# A helical minibinder against a DUF523 domain-containing protein

The target, a DUF523 domain-containing protein or one domain of it: MIVISACLGGIACRYDGNDNLVSKIEELLQKEDTVFICPEVLGGLPTPRPSAEIIGGNGDDVLDGKAKVMTKDGEDVTEAFVNGAYKALEQIKNLHPEYIILKERSPSCGSSTIYTGEFNGNKQTGYGVTTALFKRHGFKVISEEEFESKKRN

The starting binder, 71 residues long: SREQRRRYRRLIEQVERLLADSPVARRAAAEHRRLLAEIEAAGDDVEALQEIHHRLLVQTMELMAERAANQ

Predicted starting complex, target first:
């Protein structure tokens, strides 16, 4: 059983109302039991919504109260992101997923790269709020880019 | 809008294909029939359609998690 960001499975739940369908993930859906999560939706955020970036650190810093998640329009959405991460954890914590595929660069789901909080396209090493929470609980998180680079099993 | 309603109906069809051979399929279909009726009743009410879409997304994630828990 595999947990996947809903947009990677073709669900139109991104901040801009689109999906991020990935052909290798479409093949995975035919072969494996999958569970979709979208922490931003689970946290109560609408579709569509303004884009957001972490300001002042990474997802661990947000969980520790040291950083914030802000929209490009200046709204503080930190509580929605944190609550959504915990709701996603509750859905999956007893399912024992082999691994979890989350959307790279997302302020919730990024696994190695996130945006800097400058709202200018600049990126930095780091991970999102949900990824940080999942790592704290021992889950294996990879990105869609990492999944696409692996050999077929 | 008409495009929103079409998109949400298509999403429902996609989800039903994903759940077709599972213990949750009958309940999922019942939930989807209710949502389809709400979509039709909402017409062009953007706010109502967005609320229906949000509930559909949340319900989909819950049903998939429930299916996985029954394995």
């Amino acid at each position: 059983m595999i947990v996947i960001s809903a947009c990677l499975g073709g669900i139109a739940c991104r901040y801009d109302g689109n999906d991020n369908l990935v052909s290798k993930i479409e093949e995975l859906l035919q072969k494996e039991d999958t569970v979709f999560i979208c922490p931003e939706v689970l946290g109560g955020l609408p579709t569509p919504r303004p884009s957001a970036e972490i300001i002042g650190g990474n997802g661990d810093d947000v969980l520790d109260g040291k950083a914030k998640v802000m929209t490009k329009d200046g709204e503080d959405v930190t509580e929605a992101f944190v609550n959504g991460a915990y709701k996603a954890l509750e859905q999956i914590k007893n399912l024992h997923p082999e691994y979890i595929i989350l959307k790279e660069r997302s302020p919730s789901c990024g696994s190695s790269t996130i945006y800097t909080g400058e709202f200018n396209g600049n990126k930095q090493t780091g991970y999102g709020v949900t990824t940080a929470l999942f790592k704290r609980h021992g889950f294996k998180v990879i990105s869609e880019e990492e999944f696409e680079s692996k050999k077929r099993n | 809008s008409r495009e929103q309603r079409r998109r949400y109906r298509r999403l429902i069809e996609q989800v039903e294909r994903l759940l077709a051979d599972s213990p949750v399929a009958r309940r999922a279909a019942a939930e989807h029939r209710r949502l389809l009726a709400e979509i039709e009743a909402a017409g062009d009410d953007v706010e109502a359609l967005q609320e229906i879409h949000h509930r559909l997304l949340v319900q989909t994630m819950e049903l998939m998690a429930e299916r996985a828990a029954n394995q």

The site is largely hydrophobic. Binder helix 3 lies across it, with Leu57 and Met61 over a central patch that includes target Phe36, Val41 and Leu42. Toward one end, binder His53 meets Thr47 in the target's proline loop (Pro46, Thr47, Pro48). Toward the other, binder Met64 and Arg67 follow a target strand, and Ala68 reaches target Leu95. Binder helix 1 adds Leu11 against target Ile11, and Leu18 against target Leu29 and Phe36.

All structures and binding changes here are computed, and none has been confirmed by measurement.

## The flanks and the central patch

Once Arg7Glu/Gln50Tyr/Ala65Val is introduced, the design is predicted to bind more tightly than the start. Glu7 forms a salt bridge with target Arg14, where the like-charged arginine had no stable partner. Tyr50 and Val65 turn glancing contacts into packing against target Pro48 and Gln91, respectively. Binder His54 also engages target Pro46 and Thr47, hydrogen bonding to the latter. Any of the swaps could contribute, and all are carried forward as the best design so far.

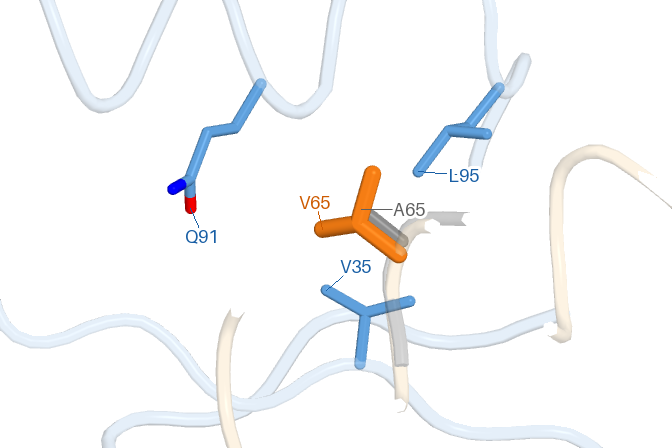
Ala65Val beside target Val35, Gln91 and Leu95, with the old side chain gray, the new one orange and target residues blue. Dashes in these pictures mark polar contacts in a single prediction; the text counts only contacts that most of the models share.

The Glu3Ser/Leu57Ile/Met61Glu variant is predicted to bind far less tightly than the best design so far. Ser3 gives up only a marginal contact, and Ile57 trades target Thr47 for Val41. Glu61 finds a hydrogen bond to the backbone of target Cys38, but puts a carboxylate among Phe36, Ile37 and Leu42. Burying charge where methionine lay is the likeliest cost.

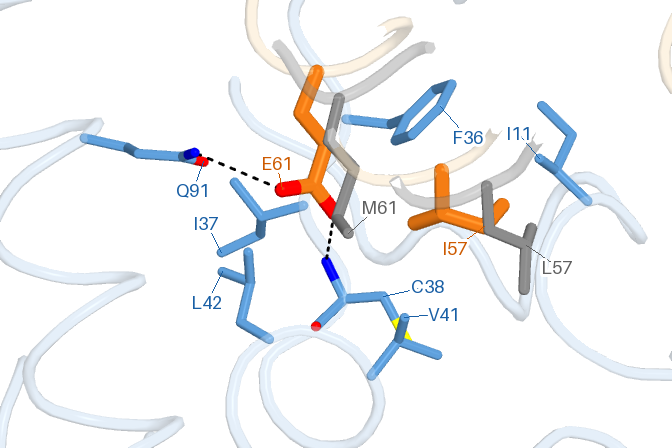
Met61Glu and Leu57Ile with target Ile11, Phe36, Cys38, Val41 and Leu42.

When you put His53Ala/Leu57Glu/Ala68Asn into the binder, predicted affinity falls steeply, and no reliable binding arrangement emerges. His53 had been hydrogen bonded to the backbone of target Ile11, Leu57 lay against target Ile11, Ala12 and Thr47, and Ala68 met target Leu95. Removing that bond while making nonpolar contacts polar plausibly explains the loss.

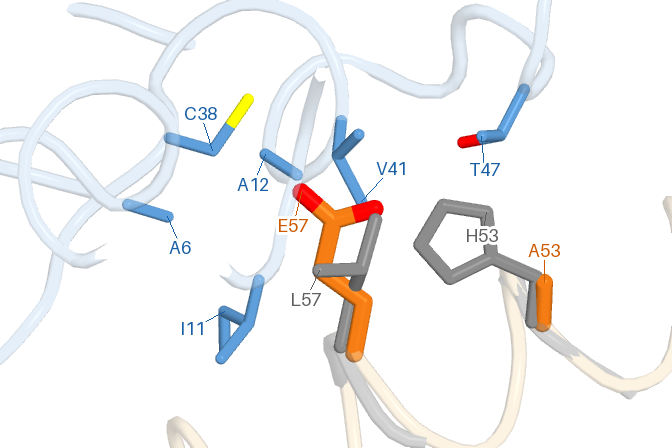
Leu57Glu and His53Ala laid onto the earlier design's pose, near target Ile11, Ala12 and Thr47.

For Glu7Gln/Leu18Ile/Leu57Ile, the prediction is a large setback. Neutral Gln7 loses the salt bridge to target Arg14, and Ile18 leaves target Phe36, only grazing Leu29. Ile57 shifts from target Ile11, Ala12 and Thr47 to Val41, while binder His54 comes off the proline loop. With losses so widespread, no single swap can be blamed.

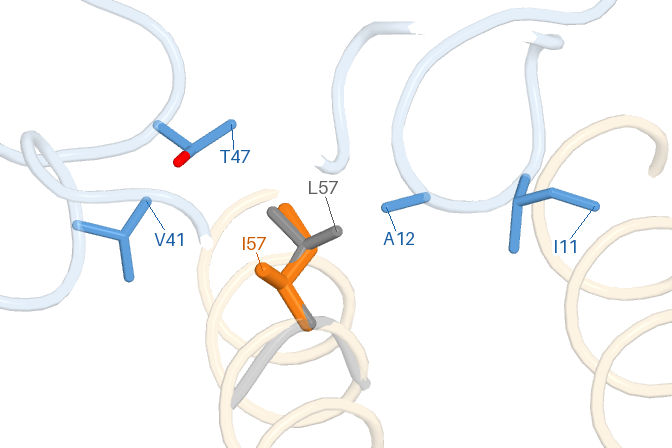
Leu57Ile among target Ile11, Ala12, Val41 and Thr47.

## Around the target strand

With Val58Ala/Thr60Phe/Ala68Phe introduced, the design is expected to be a much weaker binder. It cannot be placed on the target with confidence, so only the old contacts guide us. Val58 hardly reached target Val41, but Thr60 rested against target Ile11 and Phe36, and Ala68 against Leu95. Phenyl rings may be too bulky where those small residues already make contact.

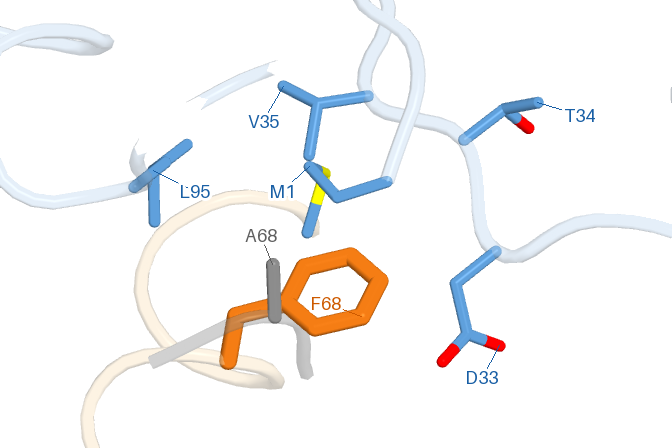
Ala68Phe near target Asp33, Thr34, Val35 and Leu95.

The Leu18Glu/Ser22Asp/Tyr50Arg variant is modelled as binding far less tightly, and its position on the target is uncertain. Ser22 had no lasting contact, whereas Leu18 covered target Phe36 and Tyr50 covered Pro48. All the replacements are charged, and glutamate seems a particularly poor partner for the face of a phenylalanine ring.

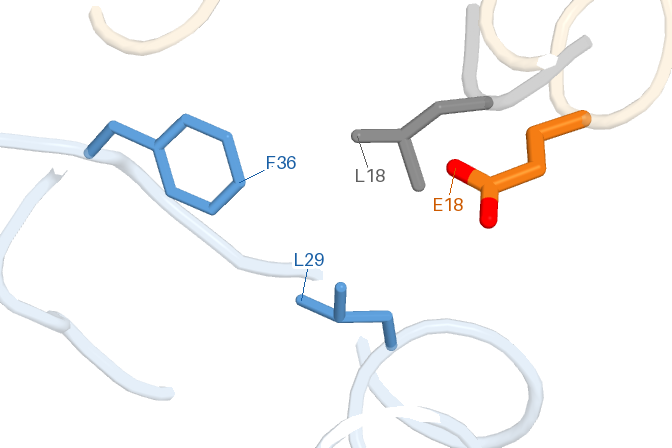
Leu18Glu laid onto the earlier design's pose, beside target Leu29 and Phe36.

Put Val65Phe/Arg67Leu/Gln71Arg into the binder and computed affinity drops sharply, leaving no trustworthy model of the complex. Leucine's side chain cannot replace the hydrogen bond from Arg67 to the backbone of target Thr34, and phenylalanine may crowd the spot where Val65 met target Gln91. Gln71 had only brushed target Asp33.

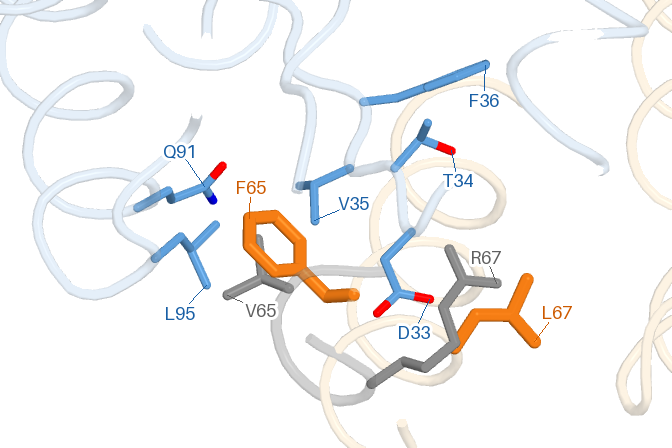
Val65Phe and Arg67Leu with target Asp33, Thr34, Gln91 and Leu95.

## The proline loop and its neighbours

Glu7Arg/Tyr50Glu/Val58Ile amounts to a predicted setback. Ile58 gains packing against target Val41 and Leu42, and Glu50 still reaches target Pro48. However, restoring Arg7 removes the salt bridge to target Arg14, and binder His53 and His54 lose their hydrogen bonds to target Ile11 and Thr47. The added hydrophobic contact apparently cannot make up for these losses.

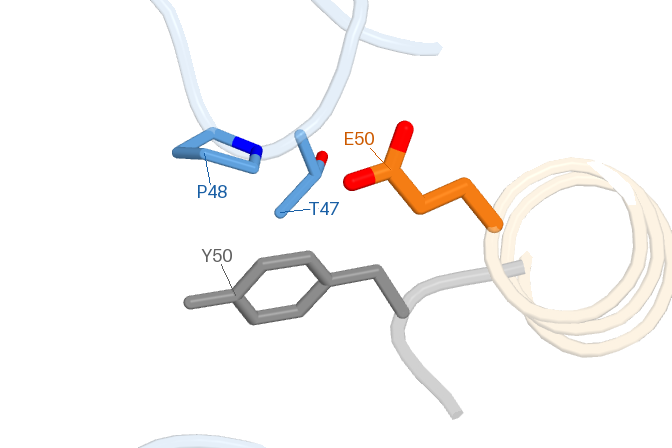
Tyr50Glu beside target Thr47 and Pro48.

Once Glu16Asp/Tyr50Arg/Val58Leu is introduced, the design becomes a weaker binder in the prediction. Position 16 stays off the interface, and Leu58 only skims target Val41 and Leu42. Arg50 keeps contact with target Pro48, yet binder His54 loses its hold on Pro46 and Thr47. A flexible arginine may support this loop less well than a flat ring does, although that swap is not isolated.

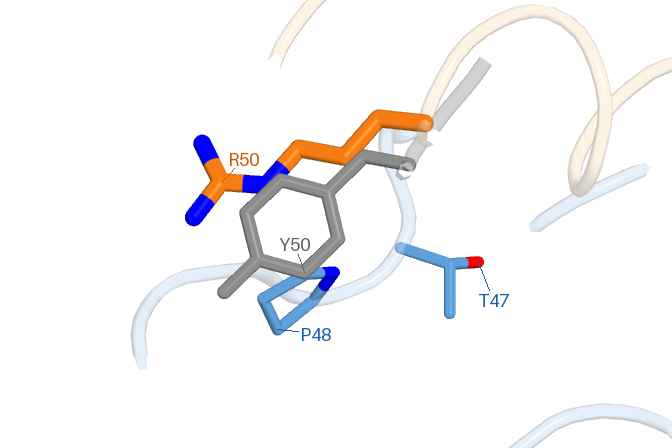
Tyr50Arg beside target Thr47 and Pro48.

The Tyr50Arg/His54Phe/Val65Leu variant is expected to bind far less tightly than the best design so far. Here Arg50 leaves target Pro48, and Phe54, with no side-chain hydrogen bond to offer Thr47, retains only target Val41. Leu65 adds target Val35, but binder Met64 loses Thr34 and Val35, and binder Ala68 loses Leu95. Helix 3 seems to loosen at both ends.

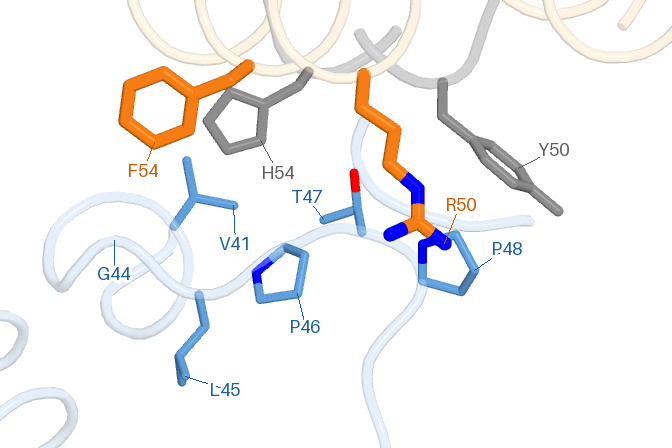
His54Phe and Tyr50Arg with target Val41 and the loop from Gly44 to Pro48.

When you put in Tyr50Leu/His53Gln/Leu57Tyr, modelled affinity falls a long way. Leu50 loses target Pro48, and Gln53 stays against target Thr47 but lacks the hydrogen bond to Ile11. Tyr57 reaches target Ala6, Ile11 and Val41, while binder His54 disengages from the proline loop. The large ring at 57 may be wedging the helix away.

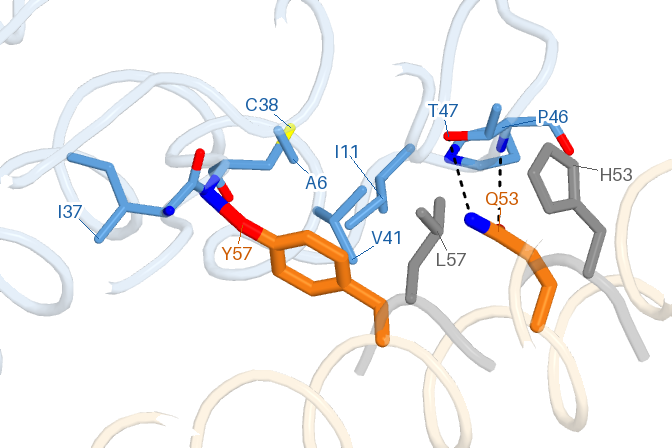
Leu57Tyr and His53Gln among target Ala6, Ile11, Val41 and Thr47.

The computed result for Tyr50Ile/Leu57Ala/Ala69Ser is a large setback. Ala57 scarcely reaches target Ile11 and Val41, probably leaving a gap where leucine sat. Ile50 gives up target Pro48, and binder His54 again loses the loop. Position 69 remains marginal beside target Leu95, so the missing packing at 50 and 57 is the likelier cause.

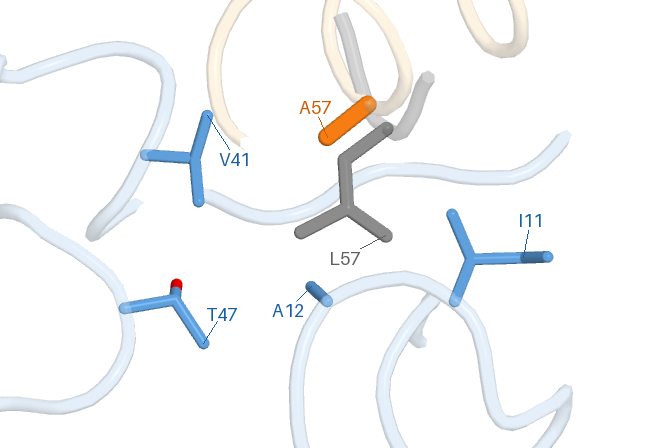
Leu57Ala among target Ile11, Ala12, Val41 and Thr47.

With Glu7Asn/Tyr50Phe/Val65Ala in place, predicted binding becomes much weaker. Asn7 loses the salt bridge to target Arg14, and Ala65 is back to grazing target Gln91. Phe50 still lies against target Pro48, but binder His53 and His54 lose their hydrogen bonds, for reasons the contacts do not reveal. Whether tyrosine's hydroxyl matters remains open.

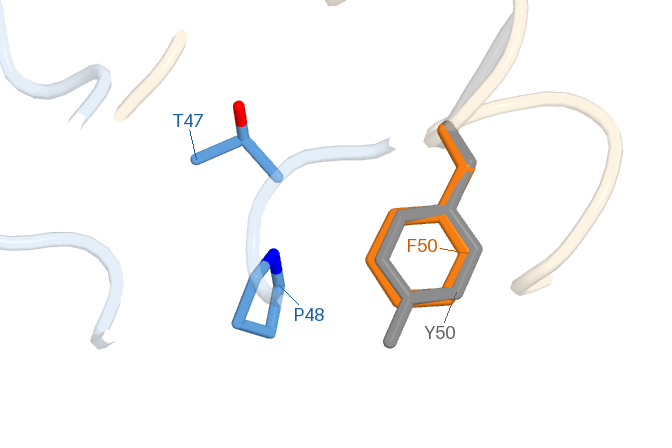
Tyr50Phe beside target Thr47 and Pro48, with the old binder laid onto the new pose.

## The loop backbones and the central patch

The Gln14His/His54Trp/Leu57Ile variant is predicted to bind more tightly than the best design so far. Binder His14 hydrogen bonds to the backbone of target Gly9, where glutamine had no regular partner. Trp54 keeps target Val41 and Pro46 and exchanges the hydrogen bond to Thr47 for one to the Leu45 backbone. An indole plausibly suits this spot by combining a broad nonpolar face with an NH donor.

Ile57 holds target Ile11 and Ala12 and trades Thr47 for Val41. Binder Tyr50 picks up target Thr47, while binder Met64 lets go of Thr34. Leu57Ile also appeared in two much weaker variants, so its own contribution is unclear. All three swaps are carried forward into the new best design so far.

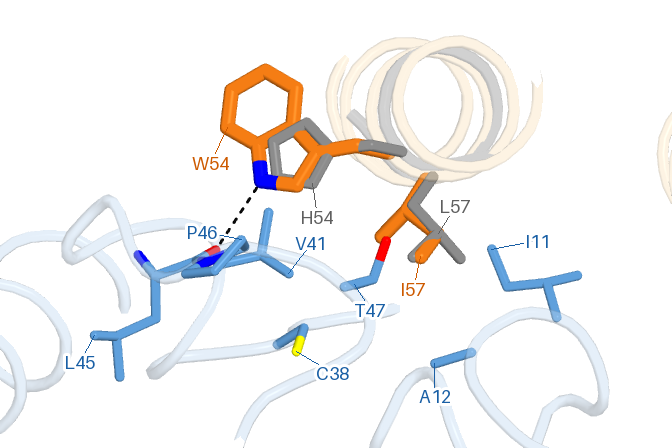
His54Trp and Leu57Ile with target Ile11, Ala12, Val41, Leu45 and Pro46.

When you put Trp54Phe/Ile57Leu/Met64His into this design, expected affinity falls heavily, with no dependable placement on the target. Phenylalanine cannot donate tryptophan's hydrogen bond to target Leu45, and histidine brings polarity to where Met64 covered target Val35 and Phe36. Leucine served at 57 earlier, which makes the other swaps the stronger suspects.

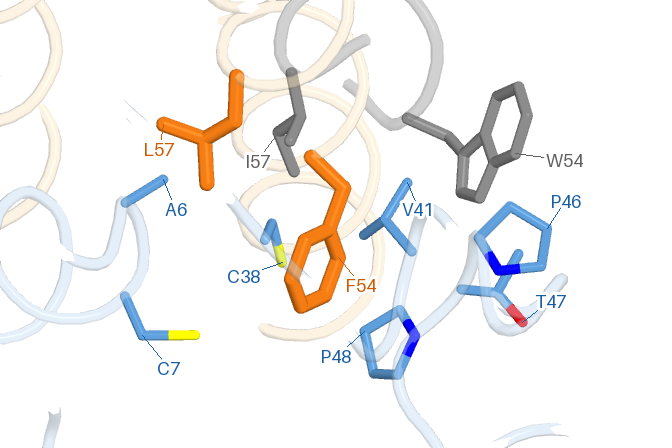
Trp54Phe and Ile57Leu near target Cys38, Val41, Pro46 and Thr47.

Leu18Ala/Ile57Leu/Met61Ile comes out as a large predicted setback, and the binding geometry is again uncertain. Alanine is probably too short to replace Leu18 against target Leu29 and Phe36. Met61 had stretched across target Phe36, Ile37, Cys38 and Leu42, a path that a shorter, branched isoleucine may be unable to follow.

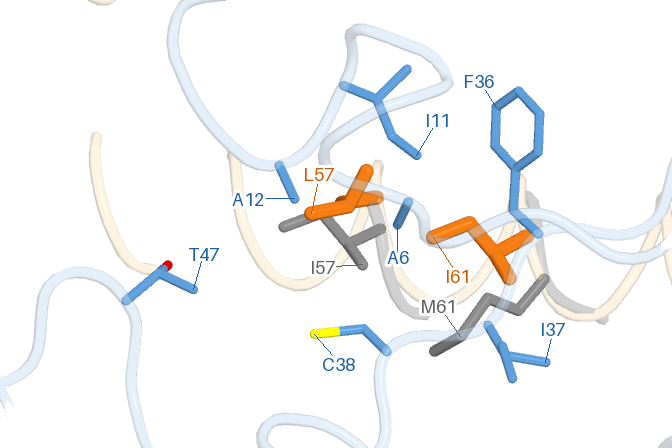
Met61Ile and Ile57Leu laid onto the earlier design's pose, near target Ile11, Phe36, Ile37 and Cys38.

Once His14Arg/Trp54Phe/Thr60Val is introduced, the design is computed to be a weaker binder. Binder Arg14 keeps the bond to target Gly9 and adds a salt bridge to Glu26, while Val60 preserves threonine's contacts with target Ile11 and Phe36. Phe54, however, loses target Pro46 and the Leu45 hydrogen bond. Binder Leu18 also leaves target Phe36, and binder Arg67 loses a salt bridge to Asp33. Every variant carrying Phe54 fares worse, which points to that swap without isolating it.

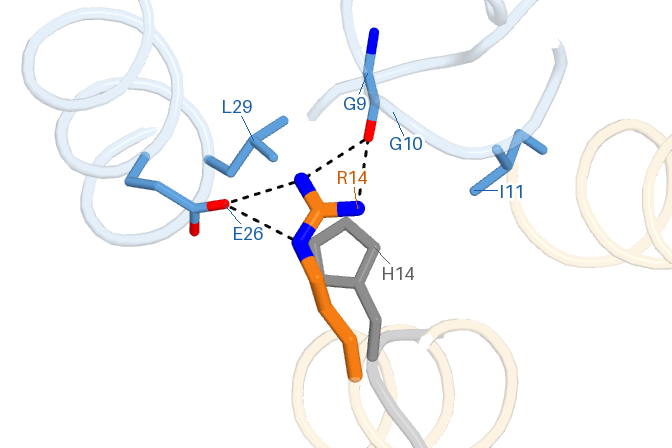
His14Arg with target Gly9, Gly10, Ile11, Glu26 and Leu29.

The Ile57Thr/Arg67Gln/Gln71Ile variant is predicted to bind far less tightly. Smaller, more polar Thr57 keeps target Ile11 but loses Ala12 and Val41. Gln67 makes neither the salt bridge to target Asp33 nor the backbone bond to Thr34, and Ile71 touches target Asp33 without glutamine's hydrogen bond. Binder Met61 and Met64 gain some packing, apparently too little to compensate.

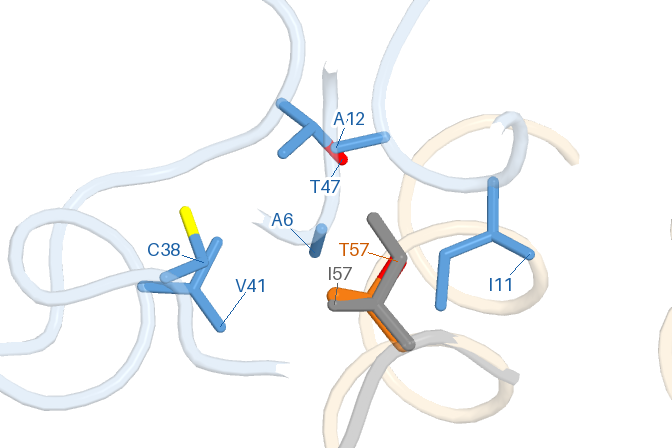
Ile57Thr among target Ile11, Ala12, Cys38 and Val41.

Put His14Phe/Leu18Ala/Arg67Gln into the binder and predicted affinity drops steeply, with no convincing bound arrangement. Phenylalanine cannot reproduce the hydrogen bond from His14 to target Gly9, alanine removes most of the side chain that covered target Leu29 and Phe36, and glutamine lacks the charge that paired with target Asp33. Both contacting helices probably lose support.

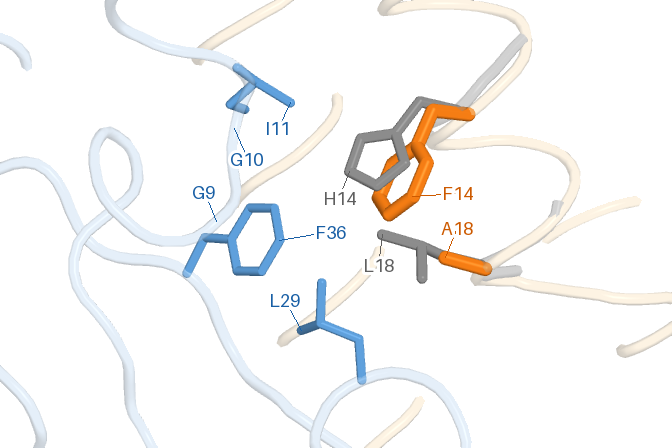
His14Phe and Leu18Ala laid onto the earlier design's pose, near target Gly9, Leu29 and Phe36.

## The whole interface

The best design overall carries Arg7Glu/Gln14His/Gln50Tyr/His54Trp/Leu57Ile/Ala65Val. It is predicted to bind far better than the start, with a confidently modelled interface.

Its sequence: SREQRREYRRLIEHVERLLADSPVARRAAAEHRRLLAEIEAAGDDVEALYEIHWRLIVQTMELMVERAANQ

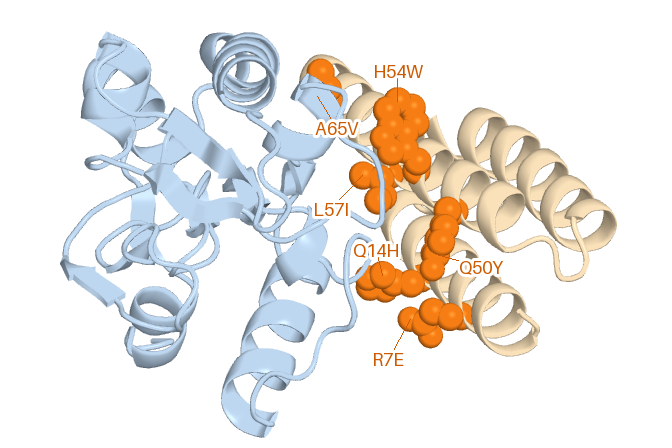
The final complex, with the target pale blue, the binder pale orange and side chains that differ from the start as orange spheres.

Because the swaps came in groups, preferences at single positions are inferences. The predictions favor a hydrophobic centre on the binder: isoleucine or leucine at 57 against target Ile11 and Ala12, flexible Met61 and Met64 around target Phe36, and Leu11 and Leu18 alongside. At the proline loop, they favor binder Tyr50 over target Pro48 and a ring at 54 that can also hydrogen bond, with tryptophan in the best design.

Around that centre, they favor polar side chains that reach the target's backbone: binder His14 to Gly9, His53 to Ile11, and Arg67 to Thr34, with Arg67 and Gln71 also engaging target Asp33. Compact residues suit binder positions 60, 65 and 68. Binder Glu7 looks worth keeping, although its salt bridge is not among the final design's contacts.

The predictions argue against charge at binder positions 18, 57 and 61, against shrinking 18 or 57, and against bulky rings at 57, 60, 65 or 68. They also disfavor replacements at 53, 54 or 67 that give up the hydrogen bonds to the target.